A minibinder against a phage baseplate plug protein

The binder covers a surface made mostly of loops, where exposed hydrophobic side chains lie among acidic residues and accessible backbone groups. It belongs to a phage baseplate plug family protein from Arcobacteraceae. Every structure and binding effect described here is predicted by computation, not measured.

Target sequence: MIKIPIEADPNQSFPVPFENDLIYISLKYKFSGWYMDIKYGDKARNGIRLCSRVLLLKGLNLPFEIIIDDKGLELDPFSLNCFSDGLFDFNIFEREDMEDIRGYDVR

Starting binder, 81 residues: GLVEKLYDKLANNKNLREKVISLFSDPLEEEGFEIEPDDKEASKELASVLRKIMKKRKPGLDDEEAARKVLRIIKALQKQQ

Predicted complex (target, then binder):
């Protein structure tokens, strides 16, 4: 599991190394919500609203998944500062970690 | 109840008001409120707007449930220290 620190920047893009390639992530904060565009190889998904405790990449058949940990708050990320203030974690789960995510709610 | 507890907690702790206003700065601005952290008398309005923000996130919450949500966020925020 890789935890990505999310800055309080309403427009950010960064690569994450994975299996000799790069995961390209773009995040936008708008309408009191966070949204993600993601690309890995020839697969992409755009406009993903960051909801807590769901499989954000379900159906893409990628060797990884992204899950937002709300730390028991039962809320989706709700402000520009909520990640940087430590209330939510942005986690990438690798294939080896996929057994550990069975307990998360399905969207 | 929890509505009064939320007000009391915000009214009696300036440092907490500062952190809460910072955490919610953009949702508060979207509601059209400008709340100073050193204004104890504005704590009632702050508590009310925070409950309103929760109700928009989770439609169907009554005032006690909304206050509970905010108090859980406050508890989590205080645990980061």
């Amino acid at each position: 599991m890789i935890k990505i620190p999310i800055e309080a920047d309403p427009n950010q893009s960064f690569p994450v190394p994975f299996e000799n390639d790069l995961i390209y992530i773009s995040l936008k904060y708008k309408f009191s919500g966070w949204y993600m565009d993601i690309k890995y190889g020839d697969k992409a998904r755009n406009g993903i609203r960051l909801c807590s405790r769901v499989l954000l990449l379900k159906g893409l058949n990628l060797p990884f998944e992204i899950i937002i940990d709300d730390k028991g708050l039962e809320l989706d990320p709700f402000s520009l500062n909520c990640f940087s203030d430590g209330l939510f974690d942005f986690n990438i789960f690798e294939r080896e970690d996929m057994e550990d995510i069975r307990g998360y709610d399905v969207r | 109840g929890l509505v009064e507890k939320l007000y009391d907690k915000l009214a009696n702790n300036k440092n907490l008001r500062e952190k809460v206003i910072s955490l919610f700065s953009d949702p508060l601005e979207e509601e059209g409120f400008e709340i100073e952290p050193d204004d104890k008398e504005a704590s009632k309005e702050l508590a009310s707007v925070l409950r309103k923000i929760m109700k928009k996130r989770k439609p169907g919450l009554d005032d006690e449930e909304a206050a509970r949500k905010v108090l859980r966020i406050i508890k989590a925020l205080q645990k980061q220290q």

Initially, binder helix 2 sets Leu23 against target Phe78, Cys82, Asp85 and Leu87, while helices 3 and 4 meet the target loop around Leu75. Each trial is made from the working design, the best so far, and compared with it.

Trial 1. D8L, D26E and Q80N. Binder Asp8 has no steady contact, Asp26 hydrogen-bonds to target Tyr29 and the Leu80 backbone, and binder Gln80 rests on target Gly86. The modelled interaction gets weaker, so the starting design stays. Glu26 keeps both bonds but shifts its packing from target Ser79 to Leu80, and Asn80 bonds to the backbone of target Asp85 and Gly86. These contacts do not explain the loss.

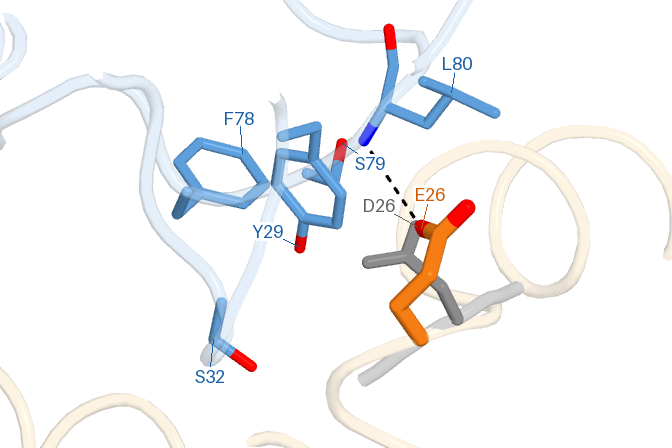
D26E, old side chain gray and new orange, with target residues including Tyr29, Ser79 and Leu80 in blue. In every panel, a dashed line is a polar contact in that particular model; the text goes by what most predictions agree on, which may be fewer bonds.

Trial 2. R72K and Q80N. Binder Arg72 bonds to the target Gly72 backbone and forms a salt bridge with Glu74; binder Gln80 lies against target Gly86. The modelled interface improves, and both mutations enter the working design. Lys72 keeps the backbone bond and trades the bridge for packing on target Leu73. Asn80 again bonds to the target backbone, and binder Leu77 meets target Asp85. The shorter side chains may fit these loops more closely, though neither can be credited alone.

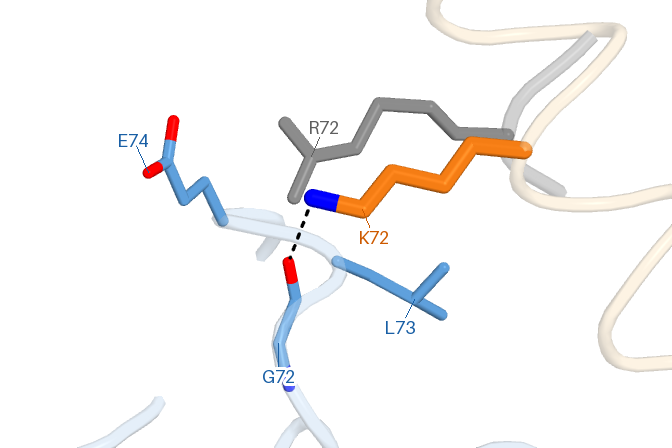
R72K beside target Gly72, Leu73 and Glu74.

Trial 3. F24Y, E30D and K58A. Binder Phe24 touches target Phe78, while binder Glu30 and Lys58 hydrogen-bond to target Ser32 and the Glu74 backbone, respectively. The modelled interface deteriorates sharply. Tyr24 and Asp30 retain their partners, but Ala58 loses contact, and binder Asp26 lets go of target Ser79 and Leu80. Even conservative mutations may shift how helix 2 sits.

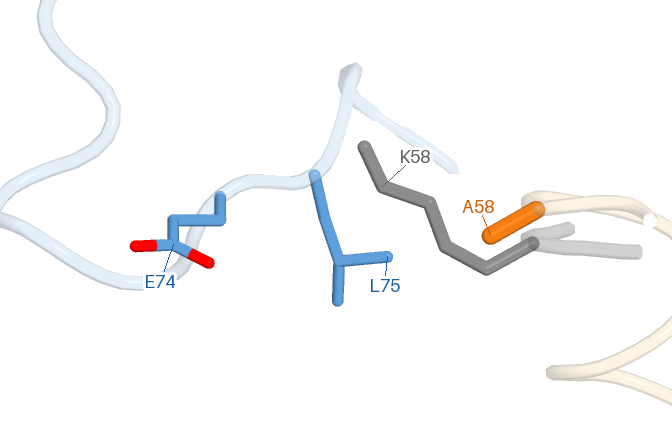
K58A near target Glu74 and Leu75.

Trial 4. E30D, R57A and K69F. Binder Glu30 bonds to target Ser32, which binder Arg57 only grazes, along with target Leu75 and Phe78. Binder Lys69 engages the target's Leu73 backbone, Glu74 charge and Leu75 side chain. The result is a much weaker modelled interaction. Asp30 and Ala57 hardly reach the target, and Phe69 merely leans on Glu74. A phenyl ring offers neither lysine's hydrogen bond nor its salt bridge, which probably contributes.

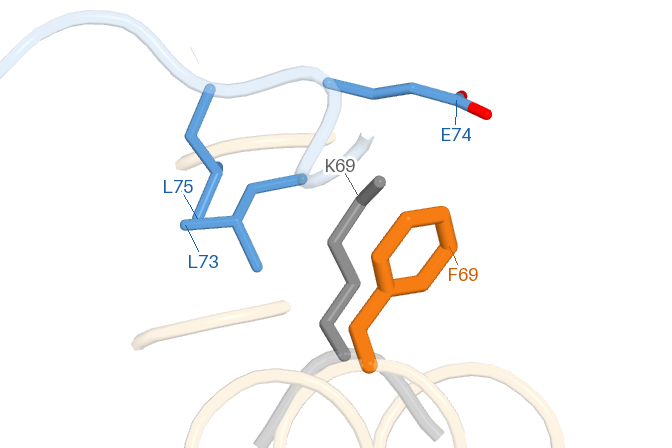
K69F with target Leu73, Glu74 and Leu75.

Trial 5. F24P, D26Y and R57D. Binder Phe24 meets target Phe78, binder Asp26 holds target Tyr29, Ser79 and Leu80, and binder Arg57 makes glancing contacts. The modelled interface deteriorates greatly, leaving no reliable placement for the binder. Proline could distort helix 2, and tyrosine may be too bulky for the aspartate's site.

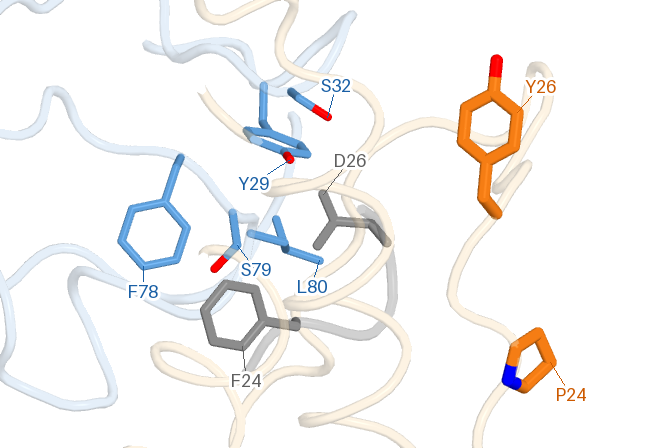
D26Y and F24P laid onto the earlier design's pose, near target Tyr29, Phe78 and Leu80.

Trial 6. I73V and L77Y. Binder Ile73 sits among target Leu73, Leu75 and Phe78, and binder Leu77 touches target Asp85. The modelled interaction gets far weaker. Tyr77 still meets Asp85, but Val73 only brushes the hydrophobic patch, and binder Leu23 loses target Cys82. Valine may underfill the space, or tyrosine may push the helix away.

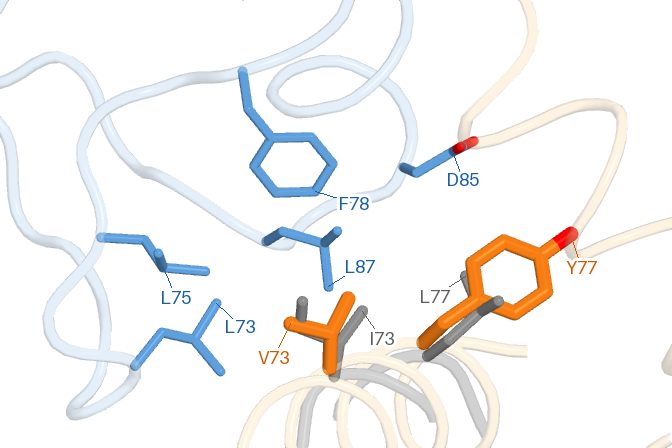
I73V and L77Y facing target Leu73, Leu75, Phe78 and Asp85.

Trial 7. F24Q and R57Y. Both binder residues border target Phe78, Phe24 closely and Arg57 lightly. A large deterioration of the modelled interface follows, and the binder's position becomes uncertain. Polar glutamine may cover the target's ring poorly, although the tyrosine could also be responsible.

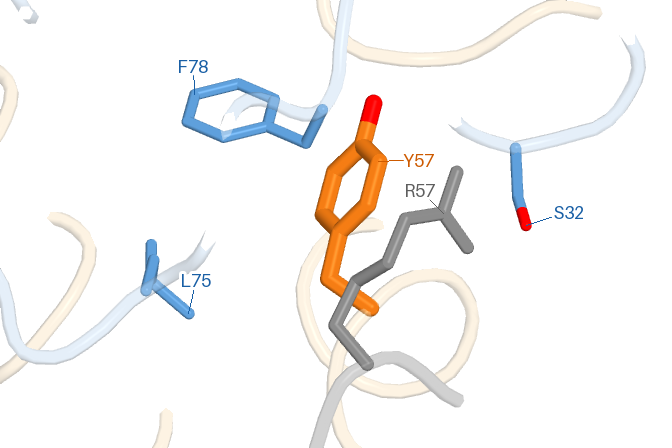
R57Y near target Ser32, Leu75 and Phe78.

Trial 8. K72A and L77V. Binder Lys72 contacts target Gly72 and Leu73, and binder Leu77 rests on target Asp85. Here the modelled interaction becomes much weaker. Ala72 loses the backbone bond, Val77 moves to target Leu87, and binder Leu23 parts from target Phe78 and Cys82. Trimming side chains on helix 4 seems to unsettle helix 2 as well.

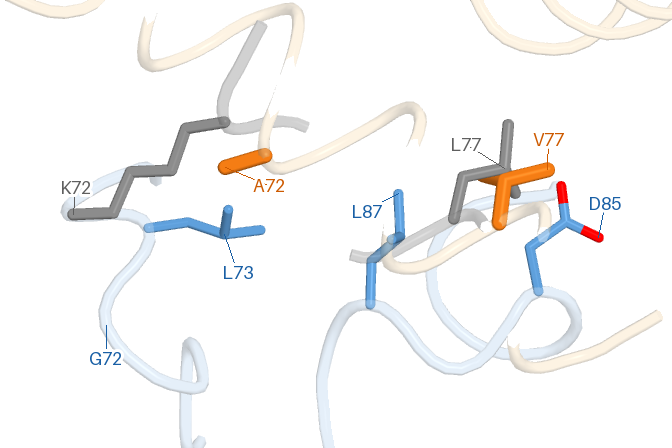
L77V and K72A with target Gly72, Leu73, Asp85 and Leu87.

Trial 9. D26T, I73M and L77M. Binder Asp26 bonds to target Tyr29 and Leu80, while binder Ile73 and Leu77 cover the target's Phe78 patch and Asp85. The modelled interface deteriorates severely, with no dependable bound arrangement. Threonine may not reproduce the carboxylate's bonds, and flexible methionines may pack less neatly.

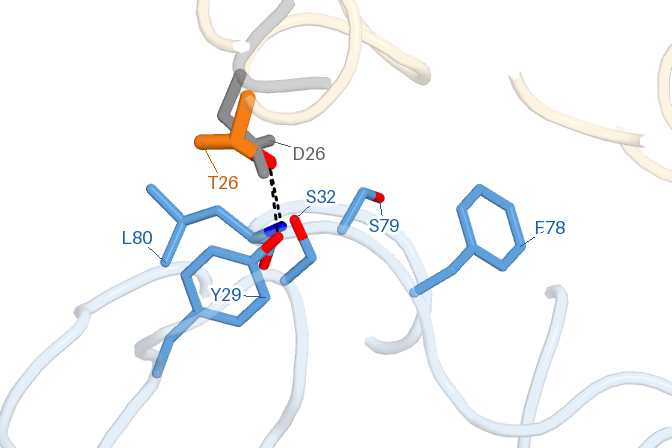
D26T beside target Tyr29, Ser79 and Leu80.

Trial 10. L23Y, K69E and K72P. Binder Leu23 nestles between target Phe78, Cys82, Asp85 and Leu87, and both lysines bond to the target's loop backbone. The modelled interaction is far weaker, and its geometry too uncertain to yield contacts. Crowding by tyrosine, repulsion from target Glu74 and a proline in helix 4 are all plausible causes.

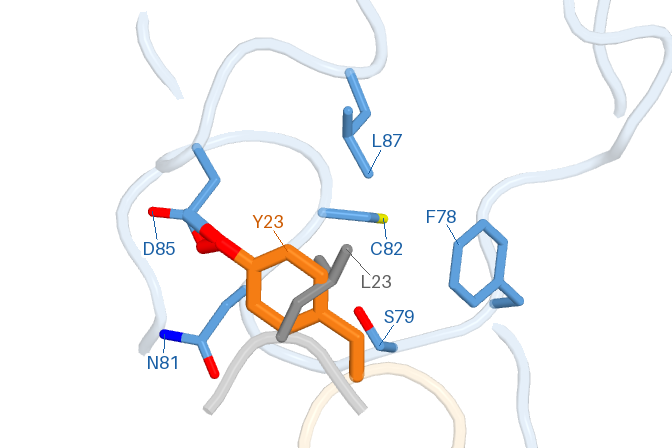
L23Y among target Phe78, Cys82, Asp85 and Leu87.

Trial 11. P27Q, E30L and N80R. Binder Pro27, Glu30 and Asn80 contact target Ser79, Ser32 and the Asp85–Gly86 backbone, respectively. The modelled interface deteriorates. Gln27 bonds to the target Phe78 backbone and Arg80 forms a salt bridge with target Asp85, but Leu30 has no stable partner and binder Ser22 loses target Asn81. The new polar contacts apparently fail to repay those given up.

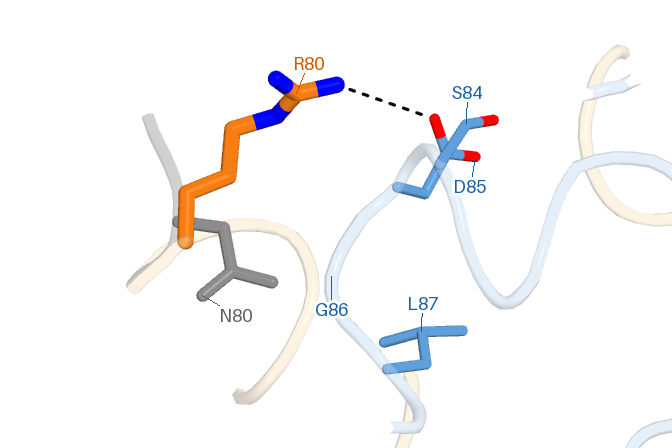
N80R near target Ser84, Asp85 and Gly86.

Trial 12. D26E and M54R. Binder Asp26 bonds to target Tyr29 and Leu80, and binder Met54 lies on target Leu75. The modelled interaction gets much weaker, and no trustworthy complex emerges. Since Glu26 keeps a defined interface in trial 1, suspicion falls on placing charged arginine against a leucine, though that mutation is not tested alone.

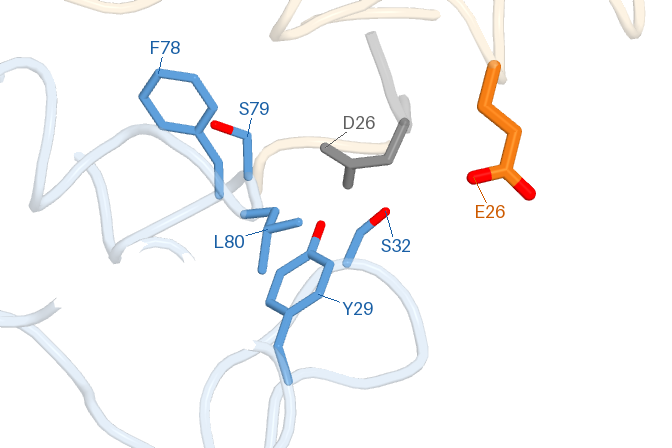
D26E laid onto the earlier design's pose, beside target Tyr29, Ser79 and Leu80.

Trial 13. F24L, K58Y and N80D. Binder Phe24 touches target Phe78, while binder Lys58 and Asn80 bond to the target backbone at Glu74 and Asp85–Gly86. The modelled interface deteriorates steeply, and the binder cannot be placed with confidence. Possibly the aromatic contact is missed, or Asp80, lacking asparagine's hydrogen-bond donor, is repelled by target Asp85.

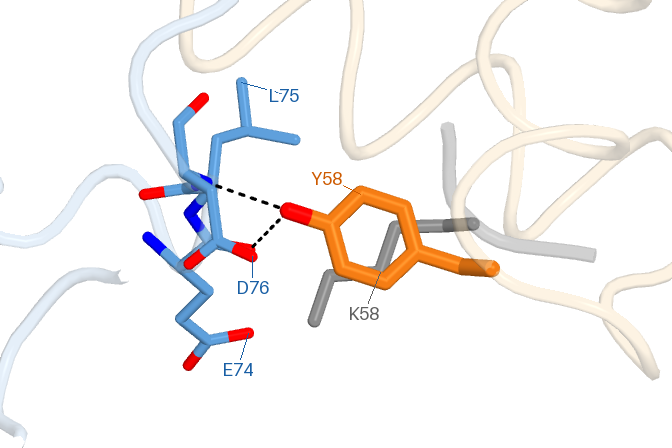
K58Y near target Glu74, Leu75 and Asp76.

Trial 14. G1S, L50V and A76I. Binder Gly1 and Leu50 make no lasting target contact, and Ala76 just reaches target Leu87. The modelled interaction gets stronger, and all three mutations join the working design. Ile76 packs against target Leu73 and Leu87, and binder Ile73 exchanges target Leu75 for Leu87. Binder Lys58 and Lys72 lose their backbone bonds. Added hydrophobic burial is the likeliest explanation, but Ser1 and Val50, still without target partners, could act indirectly.

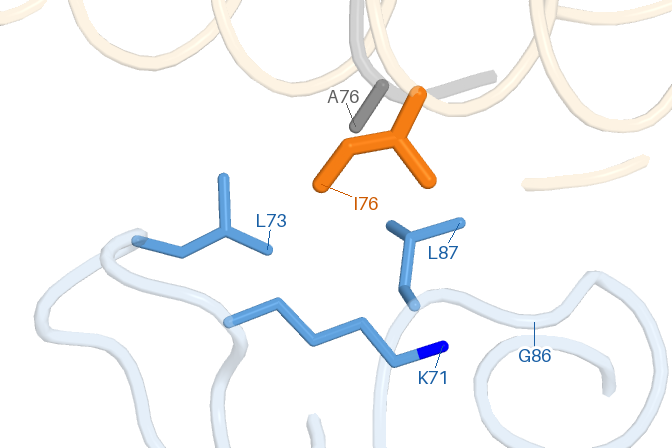
A76I with target Lys71, Leu73, Gly86 and Leu87.

Trial 15. N13D and K58V. Both lie in binder loops, Asn13 without a target partner and Lys58 now only skimming target Glu74 and Leu75. The modelled interface is essentially unchanged, so the working design stays. Asp13 remains uninvolved and Val58 skims the same residues, suggesting that the lysine contributes little here.

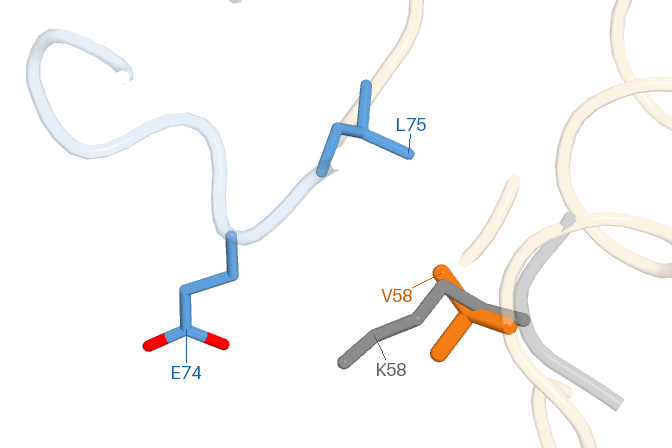
K58V beside target Glu74 and Leu75.

Trial 16. E29K, E41F and R57Q. Neither binder glutamate steadily touches the target, whereas Arg57 now bonds to target Ser32 and lies against Phe78. The modelled interaction holds about level, and the mutations are not kept. Lys29 and Phe41 find no partner, and Gln57 retains only the Phe78 packing. Arginine's charge and hydrogen bond appear dispensable in this setting.

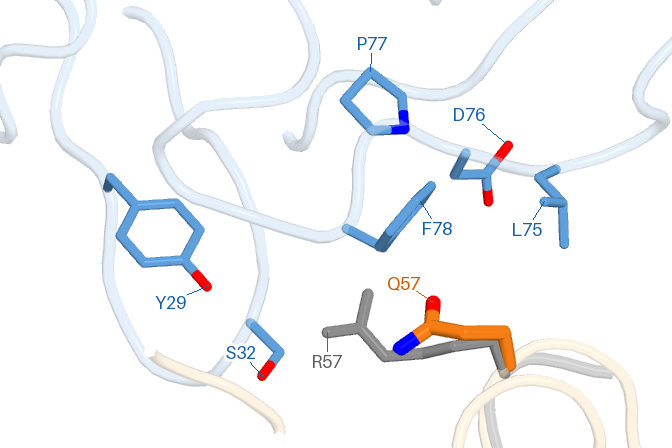
R57Q near target Ser32, Leu75 and Phe78.

Trial 17. K19R and K58V. Binder Lys19 has no regular contact, and Lys58 lightly touches target Glu74 and Leu75. Little changes in the modelled interface, and the working design stands. Arg19 stays free and Val58 peripheral, as in trial 15. Binder Leu77 picks up target Asp85, apparently without net benefit.

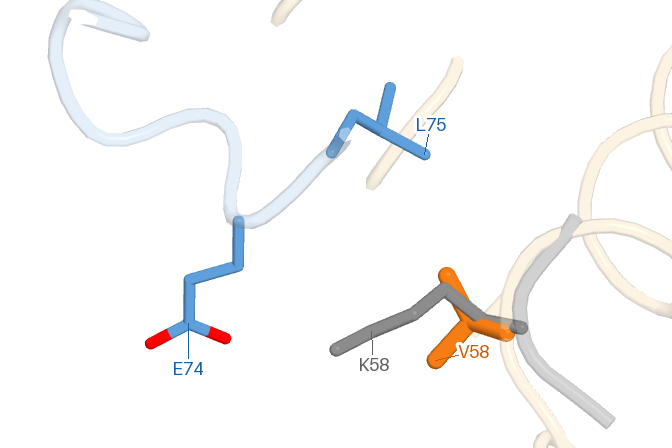
K58V with target Glu74 and Leu75.

Trial 18. K19R and D26E. Binder Lys19 lacks a target partner, while Asp26 bonds to target Tyr29 and Leu80 and rests on Ser79. The modelled interaction is about as strong as before, and neither mutation is adopted. Arg19 remains free and Glu26 preserves both bonds, while the salt bridge to target Glu74 passes from binder Lys69 to Lys58. Either carboxylate seems acceptable here, so D26E need not explain the losses in trials 1 and 12.

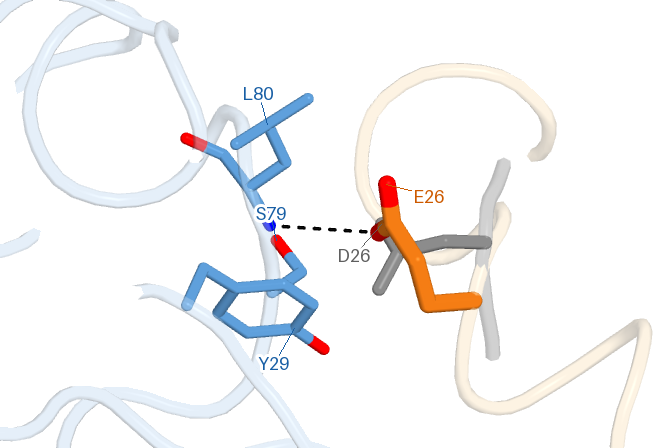
D26E facing target Tyr29, Ser79 and Leu80.

Trial 19. L23H, L77H and N80S. Binder Leu23 fills the site around target Phe78 and Cys82, binder Leu77 touches target Leu87, and binder Asn80 bonds to the target Asp85 backbone. The modelled interface deteriorates drastically, leaving the binder's orientation unresolved. Polar histidines probably suit this hydrophobic surface poorly, and serine may be too short for the backbone bond.

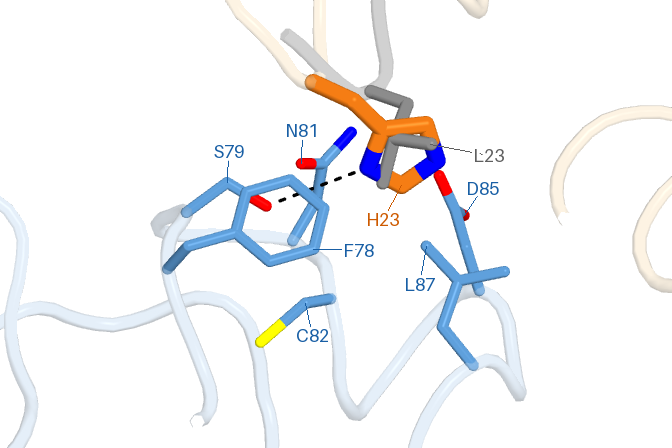
L23H among target Phe78, Cys82, Asp85 and Leu87.

The best design overall comes from trial 14 and carries G1S, L50V, R72K, A76I and Q80N. Its modelled interaction is far stronger than the starting design's, and its interface is predicted with confidence.

Final sequence: SLVEKLYDKLANNKNLREKVISLFSDPLEEEGFEIEPDDKEASKELASVVRKIMKKRKPGLDDEEAARKVLKIIKILQKNQ

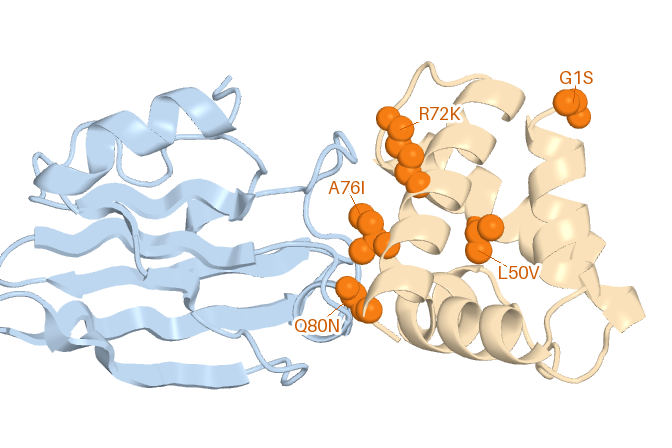
The final complex, with the target pale blue, the binder pale orange and side chains that differ from the start as orange spheres.

The predictions favor hydrophobic cover over target Leu73, Leu75, Phe78 and Leu87. On the binder, this comes from leucine at 23 and 77, phenylalanine at 24, methionine at 54 and isoleucine at 73 and 76. Around that core, they favor a carboxylate at binder position 26 for target Tyr29 and the Leu80 backbone, binder Glu30 for target Ser32, binder Lys69 for target Glu74, and a short amide at binder position 80 for the target Asp85 backbone. Binder position 57 tolerates glutamine, and 58 tolerates valine.

They disfavor shrinking binder residues 72, 73 and 77, putting polar or charged groups into the hydrophobic core, adding prolines to the contacting helices, and placing acids opposite target Glu74 or Asp85. Because every trial combines mutations, these preferences for single positions remain inferences.